# Shaping a helical minibinder against heptaprenyl diphosphate synthase

The starting design was a lysine-rich minibinder of 93 residues with two helices, and it had no reliable placement on its target, heptaprenyl diphosphate synthase from Sporosarcina. All structures and outcomes here were computed rather than measured, so real binding may differ.

Target: MPWNGETVMNKNELNSIVENYINDLQCALREPILKRVIGHFPVDSIKAFFLLLPIVNEEIKEDKLRKITLSLGAIHAAFDVHDRIESAQATSAEQQLTVLAGDHFSGIHYRILAEIGEFAFIRELSQTIAHINEQKTSLHHERRITGPVLLERLRVIESGCIATFYKSYGFDSYLELMETVLTFVRLDRMATSAEQQAFRIDESIIQQAMDLLLPKLNQELEQISSLHPALQQVIQELVNPLTSLS

Starting design: MKKKKKKIKKKVKKFIKFLVKILEQLQKEILELMKEVLELLEKKKKGKGKNKDKRKKEELKLFKKAKKFAEKRAELFKAMKKLLDKVFKPKNK

Co-folded model of the target and the binder:
């Protein structure tokens, strides 16, 4: 695709775009007391990439979409902080601080969307958030999960908010790629480390889910040639086994 | 009638201002509660083992306060959802 004398966005430009977004998100989430409450809280850069993917690929410069992606970054941060809660003493001050920090991020999410008047999206996303919470609860309480069920729960948990964003704002063509790659990244993480033991899911079930996902992933990877090359490179790095080890 | 649509737009603007104010107040309440819980936690960490019963009482009071706040927040979001459903009914999918 030809652009103003420069035919291809390069990797450094993409990295700067993602880094600027992460910085903006961190500023939007920042309160002085949070550093004392939860310490340094890293933003999920992979989900940040997929929030930006269609905007970058289509060269959209709409300020409203930027604010929507920030609101989604905030709700992702809320989920991530709440995931730090272990089943421990309900009266623990440390656990209560973690719950409050997550509630703070969730509040920022709603305030951003309310300020720009995206109430139809708030409504759709609230249904998605409830569904994600149901899937997280089911995942933690299931004793004999199957590969297909694991795959579907992870798809909803990892990709649900971004999927709702894509569907609501005309990015449906990116949907299956995003869901498949995010689900793969989560399964690969579960297969290689302590997450497998933390969820108490048999290694064979994780492998069954991966076997079901890989044909779809390969199909989606064959179809990314329409994306700007720098975007293709990031996606390939996310799914390359060598990149997964780093 | 055009007068009816103009009245709806004015109601939407009022709702936005009201909602943003409530969300800002909730943010302030969350930050104040974090400060209170953090101060209690720092007292525990500095080896203030004296008056353990008093400290347990303070901790329970703060958890009750946090529970009441969570209930207030849940009721607010439930009311907000009902209002959004009435004003912004979804189209058939």
């Amino acid at each position: 695709m030809p652009w103003n004398g420069e035919t291809v966005m390069n990797k450094n430009e993409l990295n700067s775009i993602v880094e600027n977004y992460i910085n903006d998100l961190q500023c939007a989430l920042r309160e002085p007391i949070l550093k004392r409450v939860i310490g340094h809280f890293p933003v999920d850069s992979i989900k940040a990439f997929f929030l930006l993917l269609p905007i970058v690929n289509e060269e959209i410069k709409e300020d409203k979409l930027r604010k929507i992606t920030l609101s989604l970054g905030a709700i992702h941060a809320a989920f991530d902080v709440h995931d730090r809660i272990e089943s421990a003493q309900a009266t623990s001050a440390e656990q209560q601080l973690t719950v409050l920090a997550g509630d703070h991020f969730s509040g920022i999410h709603y305030r951003i969307l309310a300020e720009i008047g995206e109430f139809a999206f708030i409504r759709e996303l609230s249904q998605t958030i409830a569904h994600i919470n149901e899937q997280k609860t089911s995942l933690h309480h299931e004793r004999r999960i199957t590969g297909p069920v694991l795959l579907e729960r992870l798809r909803v948990i990892e990709s649900g908010c971004i999927a709702t964003f894509y569907k609501s704002y005309g990015f449906d063509s990116y949907l299956e790629l995003m869901e498949t790659v995010l689900t793969f990244v989560r399964l690969d993480r579960m297969a290689t480390s302590a997450e497998q033991q933390a969820f108490r899911i048999d290694e064979s079930i994780i492998q069954q889910a991966m076997d079901l996902l890989l044909p779809k992933l390969n199909q989606e990877l064959e179809q990314i040639s329409s994306l700007h090359p720098a975007l293709q490179q990031v996606i390939q790095e996310l799914v390359n086994p060598l990149t997964s080890l780093s | 009638m055009k007068k009816k649509k103009k009245k709806i737009k004015k109601k939407v603007k009022k709702f936005i201002k009201f909602l943003v104010k409530i969300l800002e107040q909730l943010q302030k309440e969350i930050l104040e509660l974090m400060k209170e819980v953090l101060e209690l936690l720092e007292k525990k960490k500095k080896g203030k083992g004296k008056n353990k019963d008093k400290r347990k009482k303070e901790e329970l009071k703060l958890f009750k306060k946090a529970k009441k706040f969570a209930e207030k927040r849940a009721e607010l979001f439930k009311a907000m959802k009902k209002l959004l459903d009435k004003v912004f009914k979804p189209k058939n999918k």

Each round made substitutions in the binder and was compared with the working design, the best found up to then.

## Round 1: Phe88 to Met

Phe88, in the second helix, had no definable partners. Changing it to Met left the ranking about level and the placement unresolved, so Phe stayed.

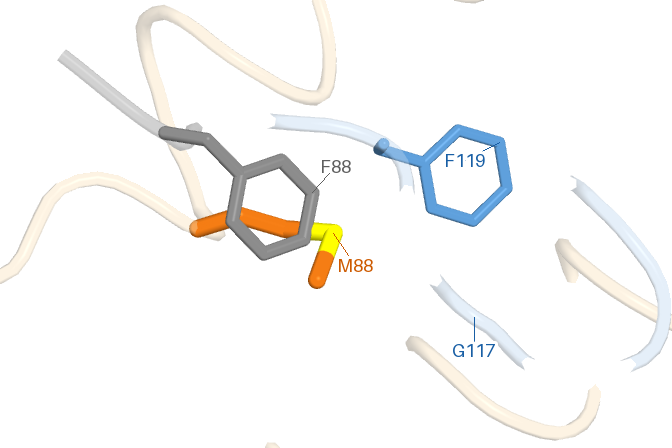
Phe88 to Met near target Gly117 and Phe119, with the old side chain gray, the new orange and target residues blue. Here and below, any dashes link polar atoms that lie close in one sampled model; only those that persist from model to model count as bonds in the text.

## Round 2: Glu75 to Ala

Glu75, also without known partners in the second helix, became Ala. This was predicted to be tolerated but brought no gain. Ala made no consistent target contact and was not kept.

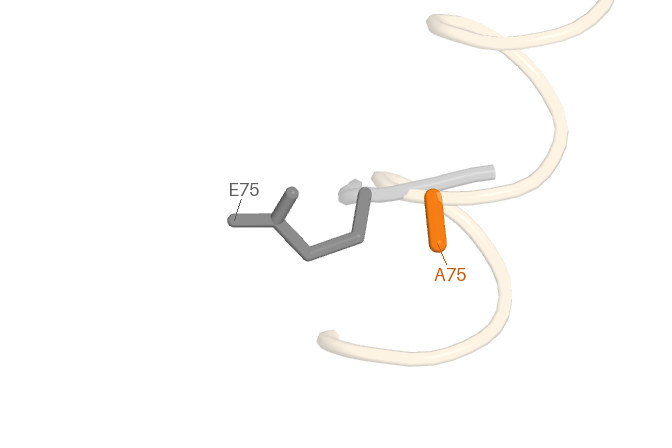
Glu75 to Ala, with no target residue near enough to draw.

## Round 3: Phe88 to Trp, Pro90 to Ser

Phe88 became Trp and the loop residue Pro90 became Ser; neither had established contacts. Predicted affinity hardly moved, and both were dropped. Trp lay against target Ala120, while Ser found no regular partner.

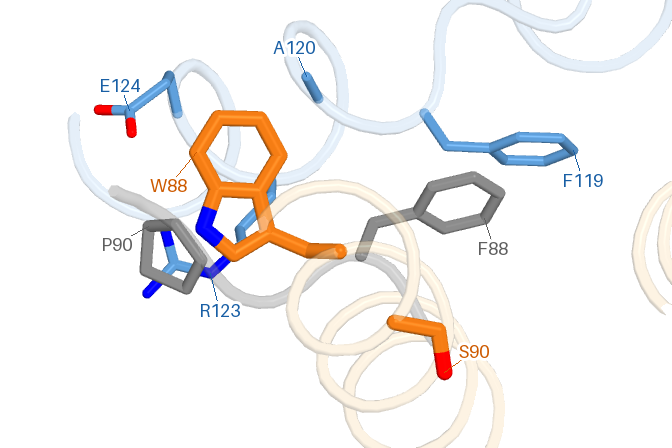
Phe88 to Trp and Pro90 to Ser, with target Phe119, Ala120, Arg123 and Glu124.

## Round 4: Gln27 to Met, Leu33 to Ile, Ala66 to Phe

These substitutions spanned both helices, at positions with no assigned contacts. The variant ranked about the same and was set aside. On the target, Met27 met His104, Gly107, Ile108 and Arg111, Ile33 met Leu100, and Phe66 met Gln96, Val99 and Leu100. These contacts did not translate into a predicted gain.

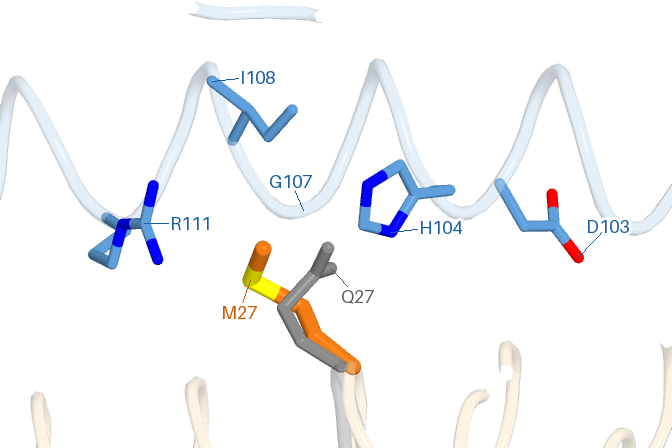
Gln27 to Met among target Asp103, His104, Gly107, Ile108 and Arg111.

## Round 5: Glu42 to Ile

Glu42, in the first helix, had no defined partner when it became Ile. The modelled interface was essentially unchanged. Ile only grazed target Arg36, and Glu remained.

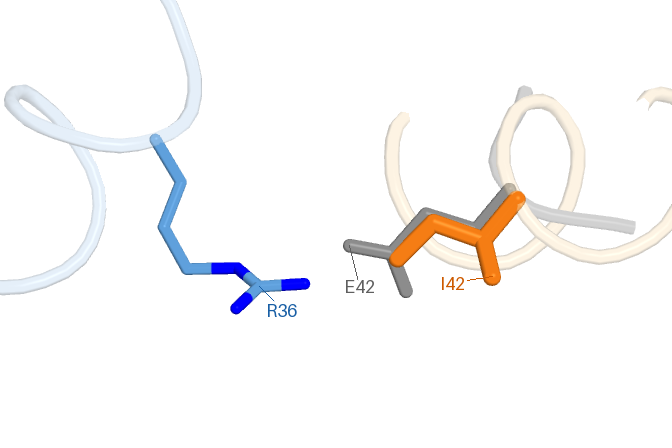
Glu42 to Ile beside target Arg36.

## Round 6: Arg73 to Asn

Arg73, in the second helix and likewise unplaced, was shortened to Asn. The ranking held roughly steady. Asn brushed target Asp103 and was not adopted.

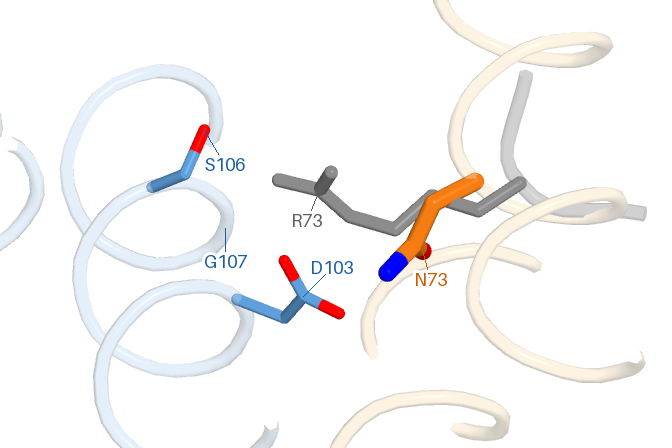
Arg73 to Asn near target Asp103, Ser106 and Gly107.

## Round 7: Glu59 to His

His replaced Glu59, another second-helix residue with unknown contacts. No real change in affinity was predicted. The binder still lacked a dependable position, and the starting design stood.

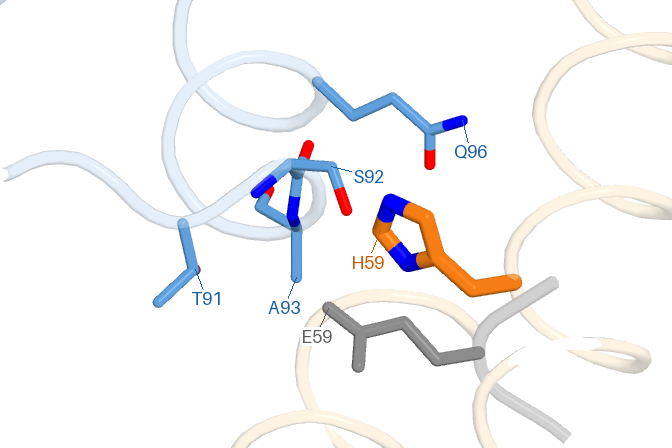
Glu59 to His near target Thr91, Ser92, Ala93 and Gln96.

## Round 8: Leu19 to His, Phe63 to Trp

Leu19 in the first helix became His, and Phe63 in the second became Trp; neither had identifiable partners. The pair was predicted to be advantageous and entered the working design. Trp rested against target Gln96, while His had no persistent contact. The broader ring may have helped seat the binder, though neither substitution was tested alone.

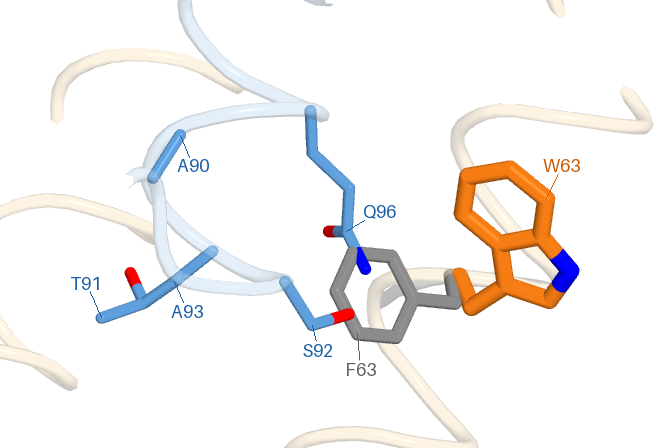
Phe63 to Trp with target Ala90, Thr91, Ser92, Ala93 and Gln96.

## Round 9: Ile30 to Arg

Ile30, in the first helix, lay against target Leu100 before becoming Arg. The modelled interface improved, and Arg was kept. It reached target Asp103 and His104, forming a salt bridge with the aspartate, a charge pairing that probably explains the gain. Binder Phe15, Ile16 and His19 also picked up contacts, while Gln27 lost a hydrogen bond and Glu24 was no longer close to the like charge of target Glu115.

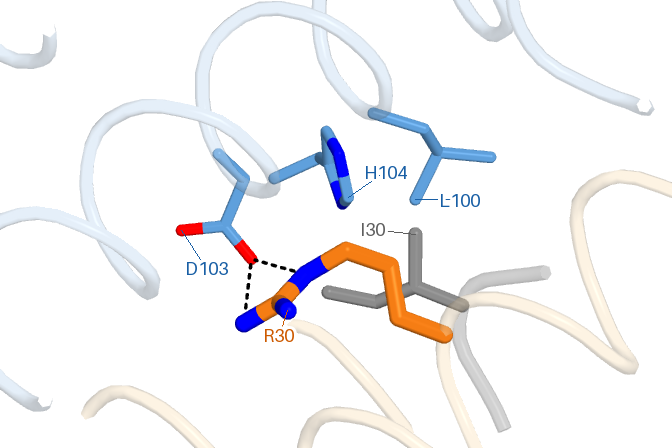
Ile30 to Arg with target Leu100, Asp103 and His104.

## Round 10: Leu38 to Gln, Glu42 to Ala

In the first helix, Leu38 touched target Ile33 and Arg36, and Glu42 formed a salt bridge with that arginine. With Gln and Ala in their places, predicted affinity was lower, and both were discarded. Gln only skimmed the surface and Ala lost contact. Weaker nonpolar packing, the missing charge pair, or both could be responsible.

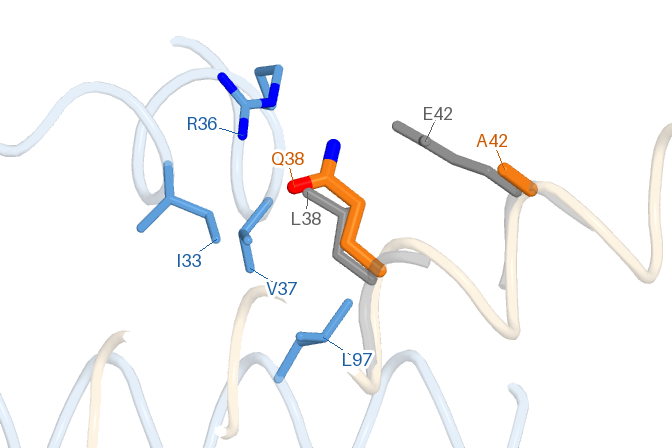
Leu38 to Gln and Glu42 to Ala, with target Ile33, Arg36, Val37 and Leu97.

## Round 11: Asp85 to Leu

Asp85, in the second helix, formed a salt bridge with target Arg123. Replacing it with Leu was expected to reduce affinity, so Asp stayed. Leu found no lasting partner, and a new contact between binder Met34 and target His104 apparently could not make up for the lost bridge.

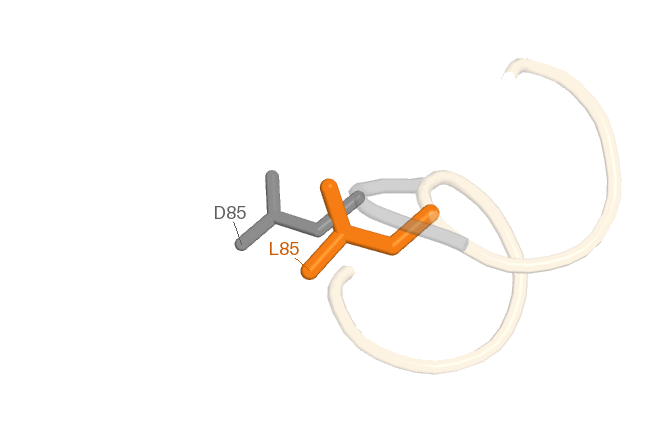
Asp85 to Leu, with the old binder laid onto the new pose and no target residue within drawing range.

## Round 12: Val20 to Met, Glu24 to Asp, Leu38 to Tyr

Along the first helix, Val20 grazed target Arg111 and Glu115, Glu24 lay against Arg111 in a salt bridge, and Leu38 touched target Ile33 and Arg36. The variant with Met, Asp and Tyr ranked better and became the working design.

Met20 pressed against target Arg111, Ala114 and Glu115, Asp24 preserved the bridge, and Tyr38 added target Val37. Binder Lys44 gained a salt bridge to target Glu94, while binder Glu42 lost its own. Fuller packing by the larger side chains is a plausible cause, but the credit cannot be divided.

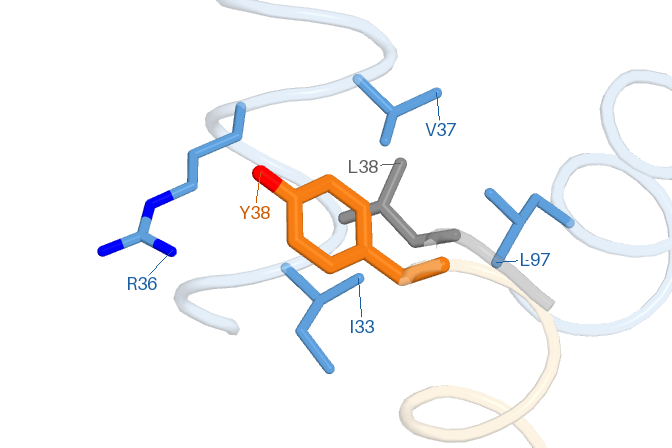
Leu38 to Tyr with target Ile33, Arg36, Val37 and Leu97.

## Round 13: Leu23 to Ala, Leu31 to Gly, Pro90 to Ala

In the first helix, Leu23 sat against target Tyr110 and Arg111, and Leu31 against target Glu31; Pro90 had no regular partner. Changing them to Ala, Gly and Ala was predicted to be severely damaging, and none was retained. Ala23 kept only Tyr110, and the other two made no stable contact. Removing two leucines probably thinned the packing, and glycine may also have loosened the helix.

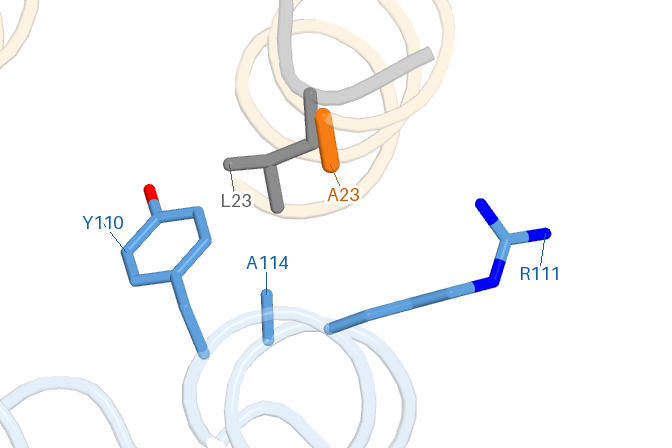
Leu23 to Ala with target Tyr110, Arg111 and Ala114.

## Round 14: Glu59 to Asp

Glu59 now touched target Ser92 and Ala93, hydrogen-bonding to the Ala93 backbone and, through its own backbone, to Gln96, despite the nearby like charge of Glu94. With Asp there, the modelled interface deteriorated, so Glu was retained. Asp held none of these contacts, and binder Lys44 lost its bridge. Since the charge was unchanged, reach probably mattered in this pose; the neutral His result had come before the binder settled.

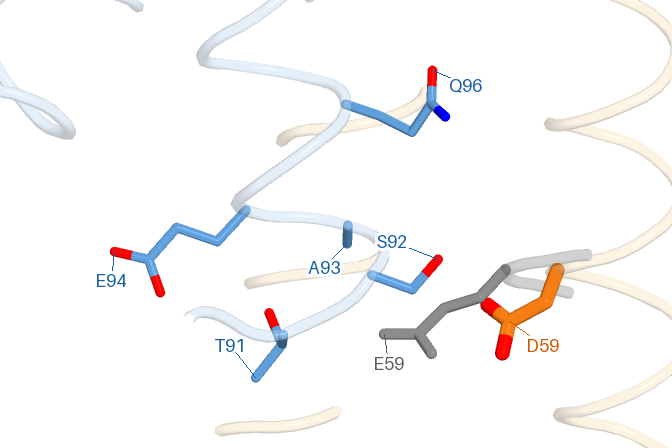
Glu59 to Asp with target Thr91, Ser92, Ala93, Glu94 and Gln96.

## Round 15: Leu41 to Phe

Leu41, in the first helix, nestled against target Val37, Ala93 and Glu94. The Phe variant ranked worse and was dropped. Its ring exchanged Ala93 for target Leu97, suggesting that the bulkier, flatter shape fitted this spot less well.

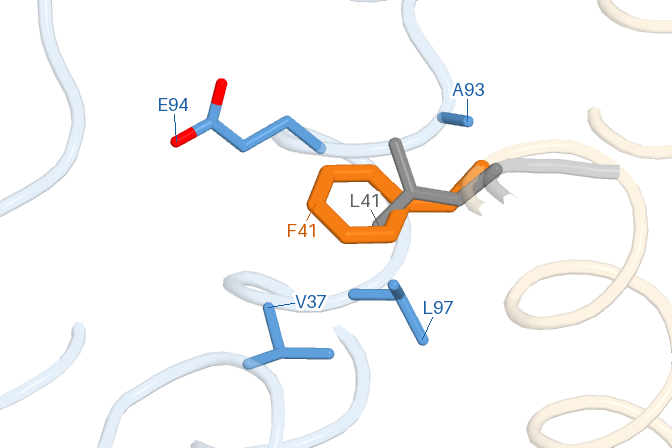
Leu41 to Phe with target Val37, Ala93, Glu94 and Leu97.

## Round 16: Phe88 to Tyr

Phe88 now lay against target Phe119 and Ala120. Tyr was predicted to be tolerated, without advantage, and Phe stayed. Tyr kept Phe119, lost Ala120 and hydrogen-bonded through its backbone to target Arg123, perhaps an even trade.

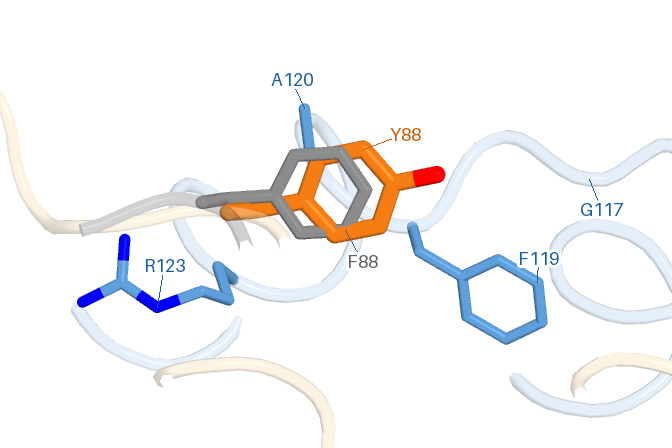
Phe88 to Tyr with target Gly117, Phe119, Ala120 and Arg123.

## Round 17: Leu62 to Tyr, Arg73 to Asn

In the second helix, Leu62 lightly touched target Gln96, and Arg73 formed a salt bridge with target Asp103. With Tyr and Asn substituted, predicted affinity was far lower, and both were rejected. Tyr leaned on Gln96, but Asn lost contact, and binder Arg30 and Lys44 lost their bridges too. Asn had been neutral in round 6, when there may have been no settled bridge to lose, though Tyr could share the blame here.

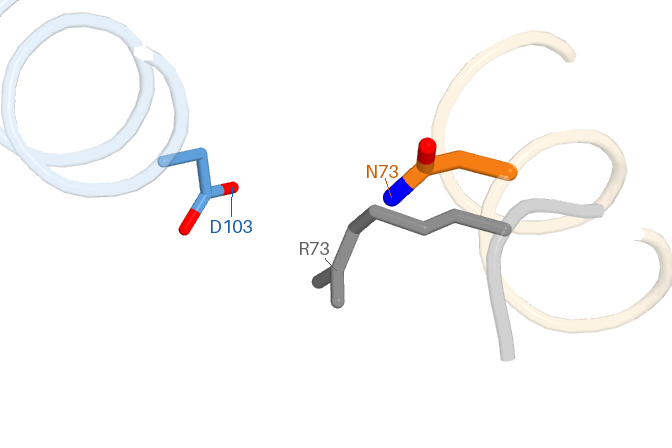
Arg73 to Asn beside target Asp103.

## Round 18: Ala66 to Val

Ala66, in the second helix, had no consistent target contact. Val was expected to enhance affinity and was carried forward. It reached target Leu100, probably filling a small nonpolar gap. Binder Lys35 regained target Ile33, while binder Tyr38 lost target Arg36. Phe had also reached Leu100 without benefit, but alongside other substitutions in an unsettled design.

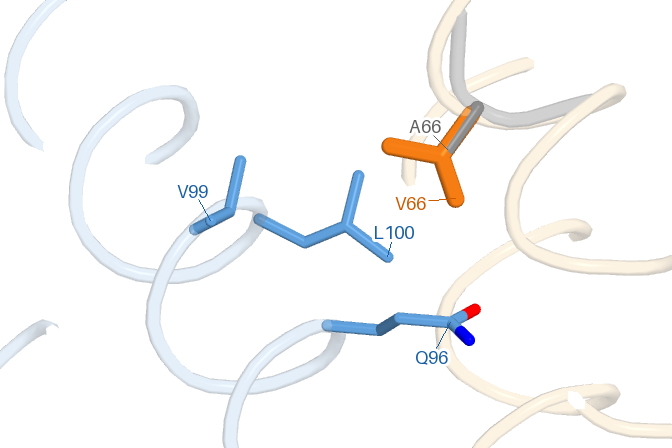
Ala66 to Val with target Gln96, Val99 and Leu100.

## The resulting design

The best design carried His19, Met20, Asp24, Arg30, Tyr38, Trp63 and Val66. It ranked far better than the start, with a confidently predicted interface.

Final design: MKKKKKKIKKKVKKFIKFHMKILDQLQKERLELMKEVYELLEKKKKGKGKNKDKRKKEELKLWKKVKKFAEKRAELFKAMKKLLDKVFKPKNK

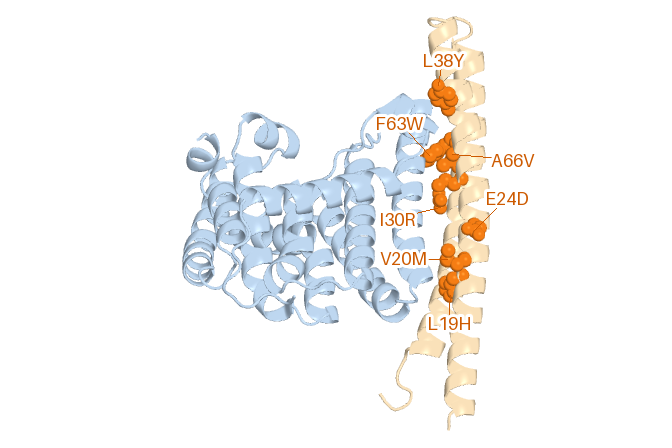
The final complex, with the target pale blue, the binder pale orange and side chains differing from the start as orange spheres.

## What this target wants

The predictions favored two helices combining nonpolar packing with matched charges. Binder Arg30 and Arg73 paired with target Asp103, binder Asp85 with target Arg123, binder Asp24 with target Arg111, and binder Lys44 with target Glu94. Single substitutions supported positions 30 and 85 most directly.

For packing, the favored binder had Val66 on target Leu100, Leu41 and Tyr38 around target Val37, Met20 and Leu23 around target Arg111, and Trp63 on target Gln96, although several were tested only in combination. Position 88 accepted Phe or Tyr against target Phe119, and position 59 preferred the reach of Glu.

The predictions argued against shortening Glu59, enlarging Leu41 to Phe or making Asp85 nonpolar. Combinations that trimmed Leu23 and Leu31, made position 38 small and polar, or removed Arg73 from the seated binder were also disfavored.